# Side-chain edits in a minibinder against Schistosoma charged multivesicular body protein 1b

The target was charged multivesicular body protein 1b from Schistosoma, possibly a single domain of it.

Target sequence: MEKQIFGLKFAAKQMQRCAIRCNKDEVESKNKLKAAIKKGDHEGARIHAENAIRHKHTATSYLRLAARIDAVVSRVQTAMTTKNFTKSIMTVVNCMENAAKSMDMEKVSCLMDKFEREFDNMDIQSKVCLVIYVGFT

Starting binder sequence: GDREEKKAKIKELRDKQKGNVKEILESRELIKKDPKNIDAILRFFGAILFFDHNREQVEILEAELQ

Modelled complex:
Amino acid sequence: MEKQIFGLKFAAKQMQRCAIRCNKDEVESKNKLKAAIKKGDHEGARIHAENAIRHKHTATSYLRLAARIDAVVSRVQTAMTTKNFTKSIMTVVNCMENAAKSMDMEKVSCLMDKFEREFDNMDIQSKVCLVIYVGFT
Amino acid sequence: GDREEKKAKIKELRDKQKGNVKEILESRELIKKDPKNIDAILRFFGAILFFDHNREQVEILEAELQ
Repeated sequence: MEKQIFGLKFAAKQMQRCAIRCNKDEVESKNKLKAAIKKGDHEGARIHAENAIRHKHTATSYLRLAARIDAVVSRVQTAMTTKNFTKSIMTVVNCMENAAKSMDMEKVSCLMDKFEREFDNMDIQSKVCLVIYVGFT
Repeated sequence: GDREEKKAKIKELRDKQKGNVKEILESRELIKKDPKNIDAILRFFGAILFFDHNREQVEILEAELQ
């Protein structure tokens, strides 16, 4: 149990590091784009622009993954203290059976949405007074 | 060159997605046997998150190849 929690927390930190690396790569690609434009290298400019766009999208994707990993760990840790834990988990797991058999990308996406709803409902019940909008007055 | 590198990365990511699906299936069976197996539950949700991430990375690269 603690081993998997530590592993996921470590992965979230590594994803944040990957995002930082991607941001540096985006800046580098933008600099190469500027240089290519100055010397009239239109094909080089196109390639560097594509690379900059990809690095920006990848950085955002890593940050979102890190945030989702942290949320899963937090929600599972909180859910372990509730009487409804088994029902909530089994709802998501039972929906997964058909998606896994078909390897259906859209159904996997649907199950991710159900996962978020099930854990948000539990998290709201457990943390209503504490966590909403940290930093609001 | 650059197109071939993107195609190779897409193949790598799709292989990771297959591994993610295998992990989802294996952890689900463990959860069915013991719904309080927290390690299996964390493996299950973790694999779903990485599957979705790897899927997104494939979509980004495929858009560049069009």

None of these binders was made or assayed, so every structure and binding effect below is a prediction.

## 1. Position 43

Binding was evaluated for arginine 43 to methionine, in the binder's second helix, which was predicted to help. Arg43 had rested against the target's Gln4, whereas the uncharged methionine only grazed it. The contacts did not explain the gain, although removing a positive charge near the target's Lys3 may have contributed. This variant became the running best.

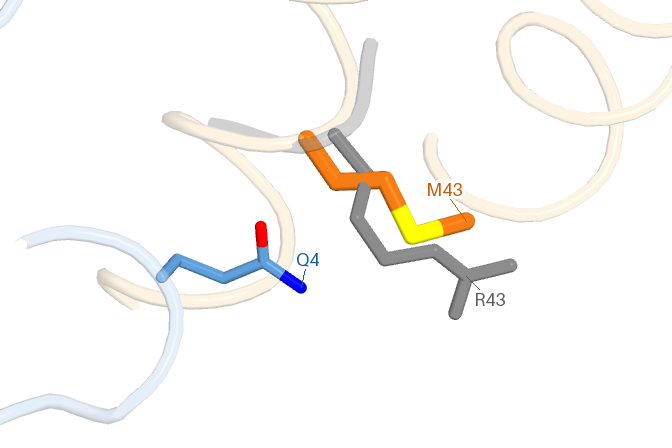
Arginine 43 to methionine beside target Gln4, with the old side chain in gray, the new one in orange and the target residue in blue. Here and below, any dashes link polar atoms that lie close in one sampled model; the discussion ignores those that don't recur across predictions.

## 2. Position 52

Aspartate 52 to threonine, also in the second helix, was expected to weaken the complex. The binder's Asp52 had formed a salt bridge with target Arg68. Threonine, being neutral, could not replace it and made only slight contact with target Ser109. The lost charge pair probably accounted for the decline, and aspartate was retained.

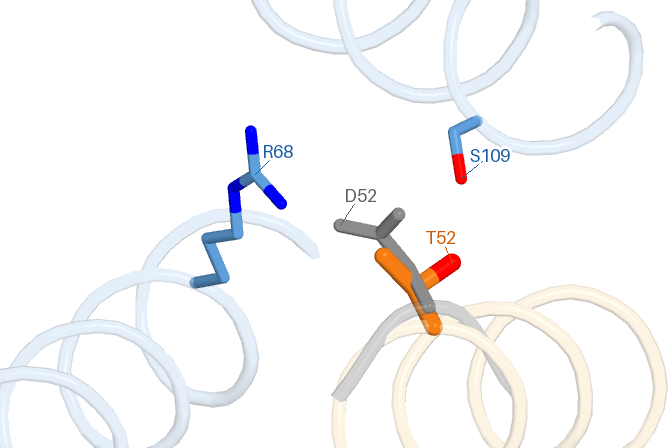
Aspartate 52 to threonine, with target Arg68 and Ser109.

## 3. Positions 36, 38 and 61

For lysine 36 to leucine, isoleucine 38 to tryptophan and leucine 61 to aspartate together, the model expected binding to fall steeply. In the binder's loop, residue 36 exchanged target Met80 for Phe85. In the second helix, Ile38 had lain against target Met80, while tryptophan also reached Met1, Val76, Ala79 and Phe85. Asp61 lost the leucine's faint contact with target Arg54, and the hydrogen bond from binder Glu56 to target Ser61 disappeared.

The bulky tryptophan may have displaced the helix, but no single edit could be blamed. All three were discarded.

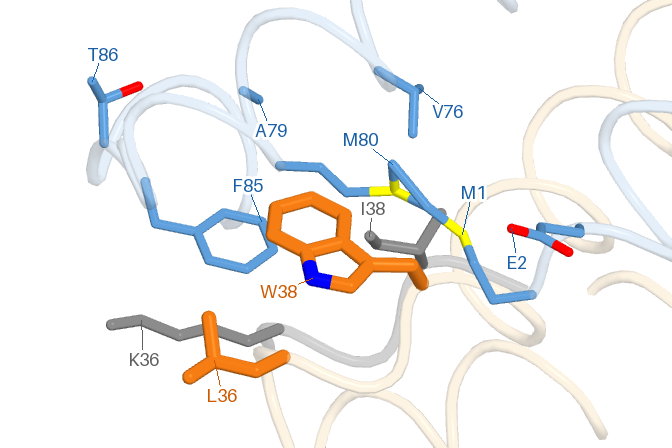
Isoleucine 38 to tryptophan and lysine 36 to leucine, with target residues including Met1, Val76, Met80 and Phe85.

## 4. Position 53

Under histidine 53 to phenylalanine, the predicted affinity moved upward. Both rings lay against target Ser61, Tyr62 and Leu65 from the binder's second helix, but the less polar phenylalanine presumably suited the tyrosine and leucine better. Elsewhere, binder Lys6 gained a salt bridge with target Glu50, although binder Asp2 and Glu64 also approached that like charge. The edit joined Met43 in the running best.

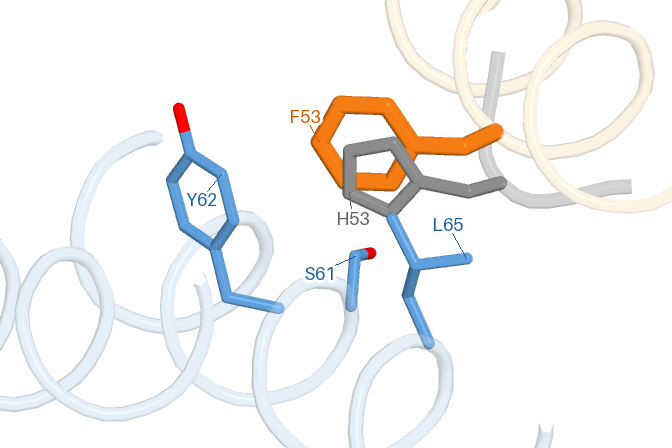
Histidine 53 to phenylalanine, with target Ser61, Tyr62 and Leu65.

## 5. Position 36

Lysine 36 to arginine, in the binder's loop, neither helped nor hurt predicted binding. Lys36 had brushed target Phe85 and Thr86, whereas arginine lay against target Met80 and hydrogen-bonded to its backbone. A bond from an exposed loop competes with water, which may explain why it brought no benefit. Lysine was kept.

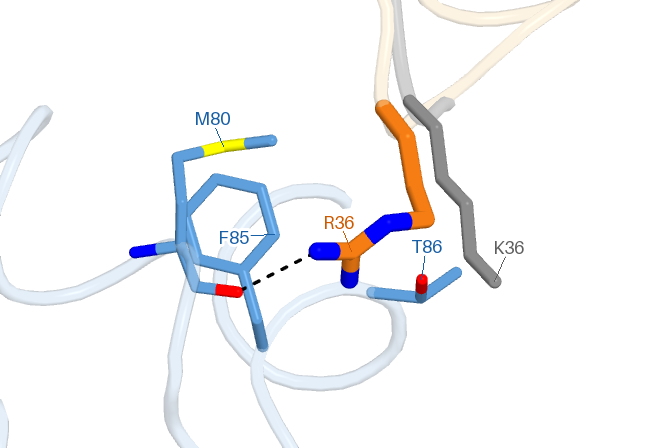
Lysine 36 to arginine, with target Met80, Phe85 and Thr86.

## 6. Position 51

Phenylalanine 51 to tyrosine, in the second helix, was expected to leave the complex about as stable as before. Phe51 had touched target Met103 and Met105, and tyrosine kept only Met105, while binder Leu49 lost contact with target Met112. The site apparently had room for a hydroxyl without rewarding it. The running best was unchanged.

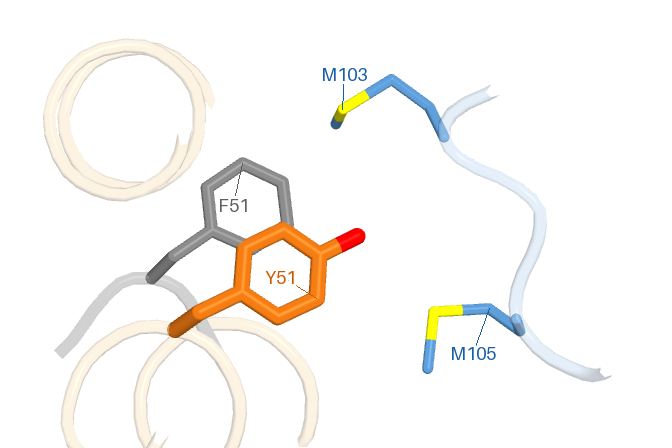
Phenylalanine 51 to tyrosine, with target Met103 and Met105.

## 7. Position 53

For phenylalanine 53 to leucine, the model expected binding to fall sharply. Leucine met the same target residues, Ser61, Tyr62 and Leu65, so a change of partners was not the cause. Taken with the earlier histidine, the result suggested that this site favored a flat aromatic ring, preferably a nonpolar one, and that hydrophobicity alone was insufficient. Phenylalanine stayed.

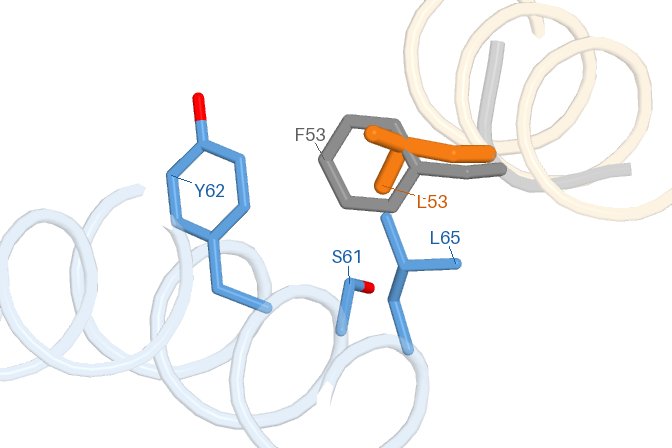
Phenylalanine 53 to leucine, with target Ser61, Tyr62 and Leu65.

## 8. Position 39

Under aspartate 39 to leucine, the predicted affinity dropped a long way. Early in the binder's second helix, Asp39 had hydrogen-bonded to the backbone of target Met1 and touched both Met1 and Gln4. Leucine kept only the Gln4 contact, and binder Phe45 lost target Val76. Backbone NH groups at the start of a helix lack partners within it, so the carboxylate probably supplied an anchor that leucine could not. The edit was rejected.

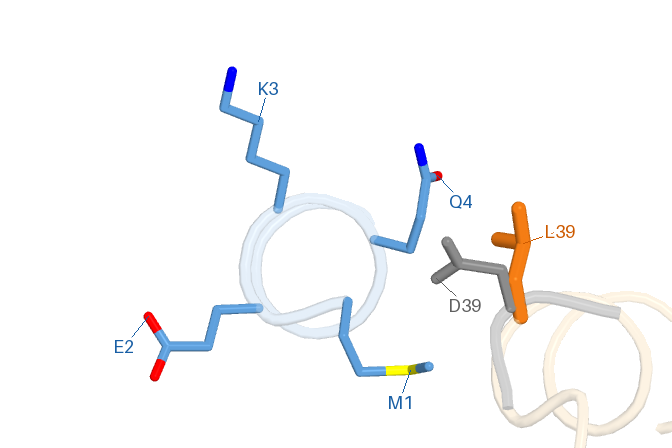
Aspartate 39 to leucine, with target Met1, Glu2, Lys3 and Gln4.

## 9. Positions 21, 51 and 60

Binding was evaluated for valine 21 to glutamine, phenylalanine 51 to tyrosine and isoleucine 60 to methionine, which together made little predicted difference. In the binder's first helix, Val21 had lacked a steady partner, and glutamine just reached target Ala100 and Met103. In the second, Tyr51 preserved contact with target Met103 and Met105, and Met60 with target Arg54 and His57. The interface was thus much as before, and the variant was not adopted.

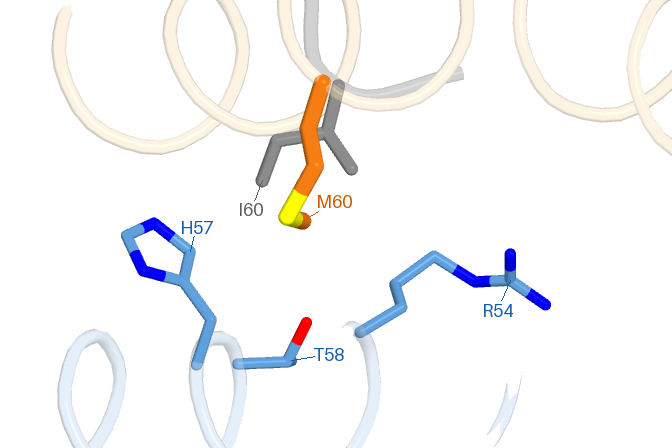
Isoleucine 60 to methionine, with target Arg54, His57 and Thr58.

## 10. Positions 21, 28 and 51

Valine 21 to glutamine, arginine 28 to glycine and phenylalanine 51 to tyrosine were together expected to strengthen the complex. Unlike valine, Gln21 hydrogen-bonded to the backbone of target Ala100 and lay against Met103 and Met105, while Tyr51 kept only Met105. Arg28, in the first helix, had touched target Val93, hydrogen-bonded to Asn94 and formed a salt bridge with Glu97. Glycine gave up nearly all of this, but binder Lys32 took over the salt bridge, albeit near the like-charged target Lys101.

Removing the long arginine may have let the first helix settle closer, consistent with Gln21 engaging more fully than in the preceding variant. The glycine was never tried alone, however, so the gain belonged to the combination. All three edits entered the running best.

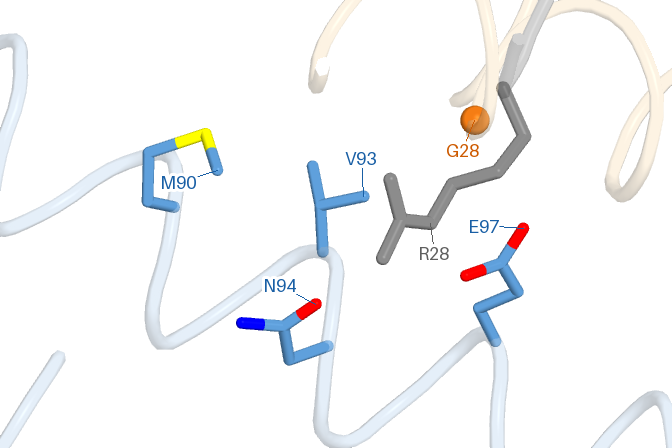
Arginine 28 to glycine, with target Met90, Val93, Asn94 and Glu97.

## 11. Positions 29, 34 and 63

For glutamate 29 to alanine, aspartate 34 to asparagine and alanine 63 to lysine, the model expected binding to hold. Alanine removed a negative charge in the binder's first helix that had sat near target Glu97. Residue 34 in the loop and residue 63 in the second helix had no steady target contact before or after. Any relief of repulsion was apparently small or offset, and none of the edits was kept.

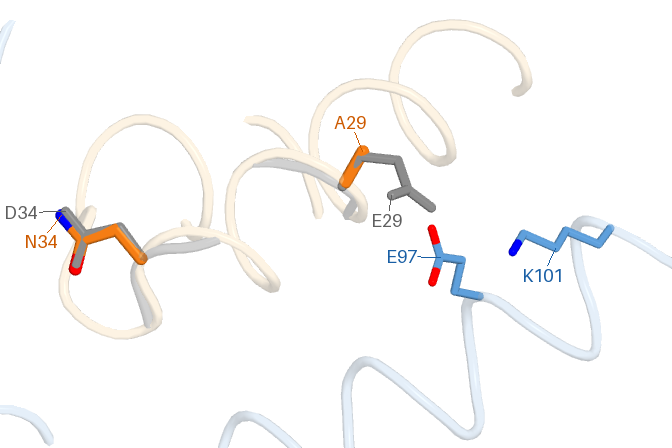
Glutamate 29 to alanine and aspartate 34 to asparagine, with target Glu97 and Lys101.

## 12. Position 31

Under isoleucine 31 to glutamate, the predicted affinity moved far downward. Ile31, in the binder's first helix, had rested on target Val93. The variant could not be placed reliably on the target, so its contacts were uncertain. A carboxylate would plausibly be costly to bury against this nonpolar surface, and might also disturb the packing of the binder's own helices. Isoleucine was retained.

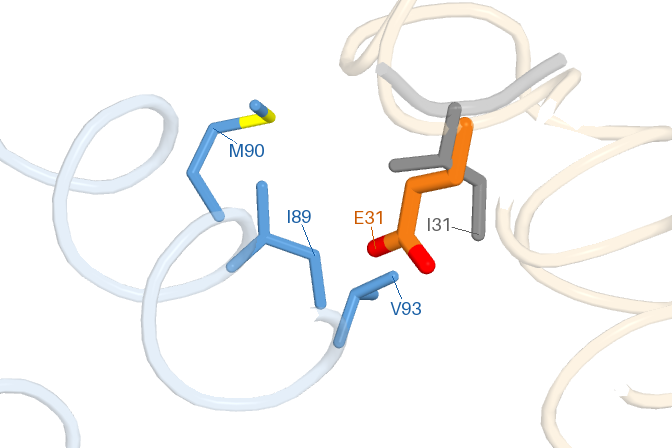
Isoleucine 31 to glutamate, laid onto the earlier design's pose, with target Ile89, Met90 and Val93.

## 13. Position 61

Leucine 61 to tryptophan, late in the binder's second helix, left predicted binding about the same. Both side chains lay against target Arg54, and the larger ring found no further partner. Binder Asp2 and Lys6 moved away from their like-charged target neighbors, Glu50 and Arg54, without evident benefit. This edge of the interface seemed indifferent to extra bulk, and leucine stayed.

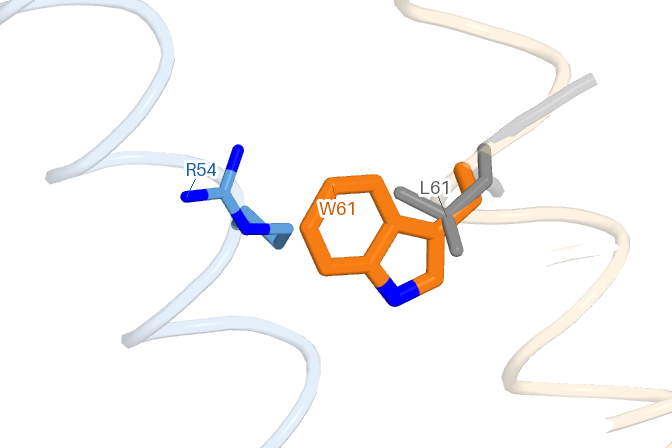
Leucine 61 to tryptophan, with target Arg54.

## 14. Position 49

Leucine 49 to alanine was expected to weaken the complex severely. From the middle of the binder's second helix, Leu49 had fitted among target Arg68, Ile69, Val72 and Met112, whereas alanine only skimmed Leu65 and Met112. Binder Leu42 and Phe45 also lost contact with target Val73 and Val76, respectively. The truncation probably left a hydrophobic cavity and loosened the neighboring turns, and it was discarded.

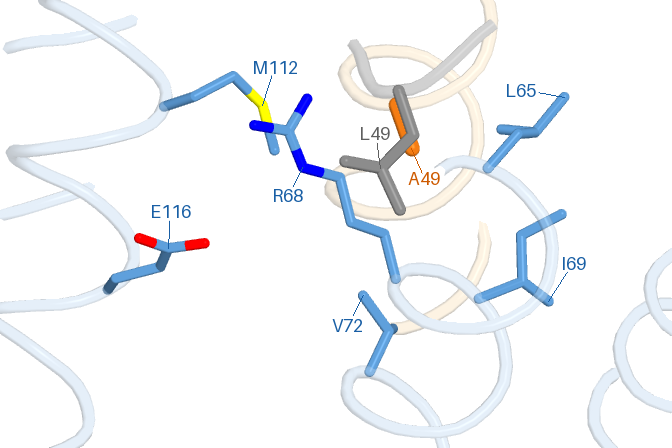
Leucine 49 to alanine, with target residues including Arg68, Ile69, Val72 and Met112.

## 15. Position 45

For phenylalanine 45 to tyrosine, the model expected binding to fall. Phe45, in the second helix, had been enclosed by target Val72, Val76, Ile89, Val92, Met96, Met112 and Phe115. Tyrosine reached target Phe119 but lost both methionines. These nonpolar side chains offered the hydroxyl no good hydrogen-bonding partner, which likely made it costly here although position 51 had tolerated it. Phenylalanine was kept.

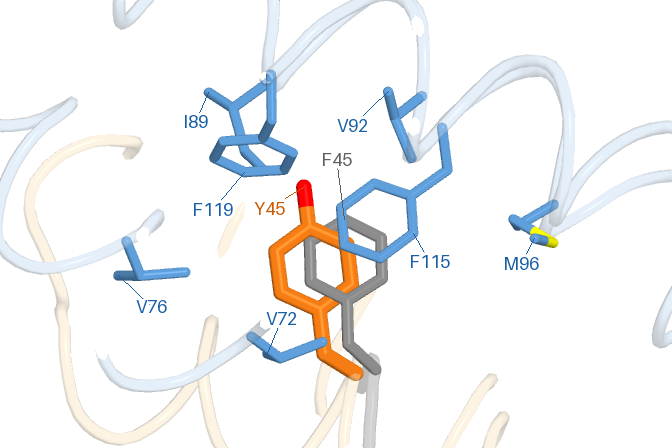
Phenylalanine 45 to tyrosine, with target residues including Val72, Ile89, Met96, Phe115 and Phe119.

## 16. Position 44

Under phenylalanine 44 to methionine, the predicted affinity hardly moved. Both side chains covered target Val93 and Met96 from the second helix. Binder Ile48 gained contact with target Met96, while binder Lys32 lost target Met90. A flexible nonpolar chain apparently served here as well as a ring, and the running best stood.

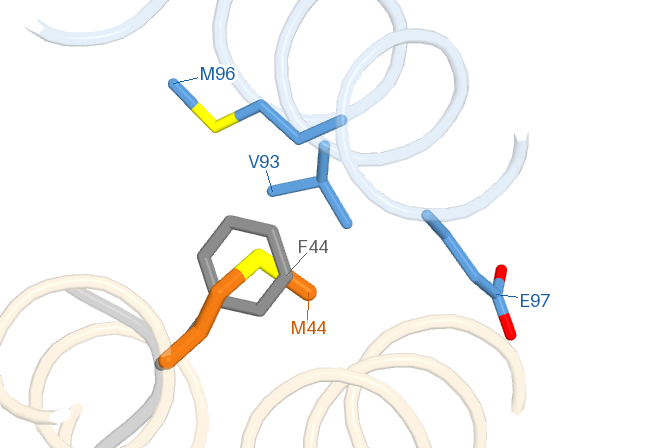
Phenylalanine 44 to methionine, with target Val93, Met96 and Glu97.

## What the predictions favored

The best design overall was variant 10, which carried Gln21, Gly28, Met43, Tyr51 and Phe53. It was predicted to bind far better than the starting design, with a confidently modelled interface.

Final binder sequence: GDREEKKAKIKELRDKQKGNQKEILESGELIKKDPKNIDAILMFFGAILFYDFNREQVEILEAELQ

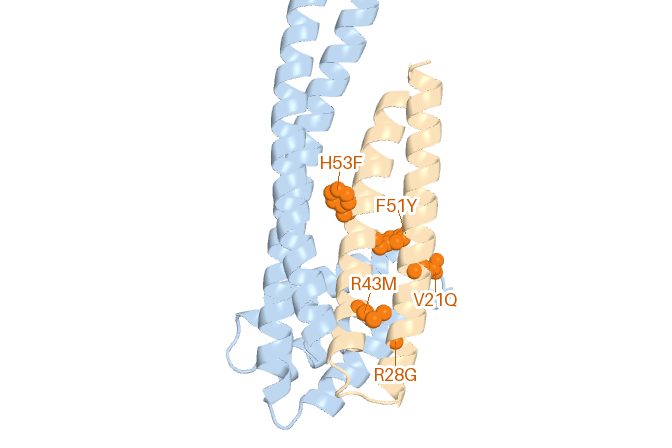
The final complex, with the target in pale blue, the binder in pale orange and side chains that differ from the start as orange spheres.

The predictions favored a nonpolar face on the binder's second helix, centered on phenylalanine at 45 and a full-sized leucine at 49 against the target surface around Val72 and Met112. Position 53 preferred a nonpolar aromatic ring beside target Tyr62 and Leu65, and Ile31 extended the hydrophobic contact to target Val93. Aspartates supplied the polar anchors, at 39 for the target's N-terminal backbone and at 52 for its Arg68. Methionine was preferred to arginine at 43, while Gln21 and Gly28 were favored only in combination with Tyr51.

Positions 36, 44, 51 and 61 each accepted a substitution of broadly similar character without benefit. The changes to avoid were a charge at 31, a hydroxyl at 45, a small side chain at 49, leucine in place of the ring at 53, and the loss of either anchoring aspartate.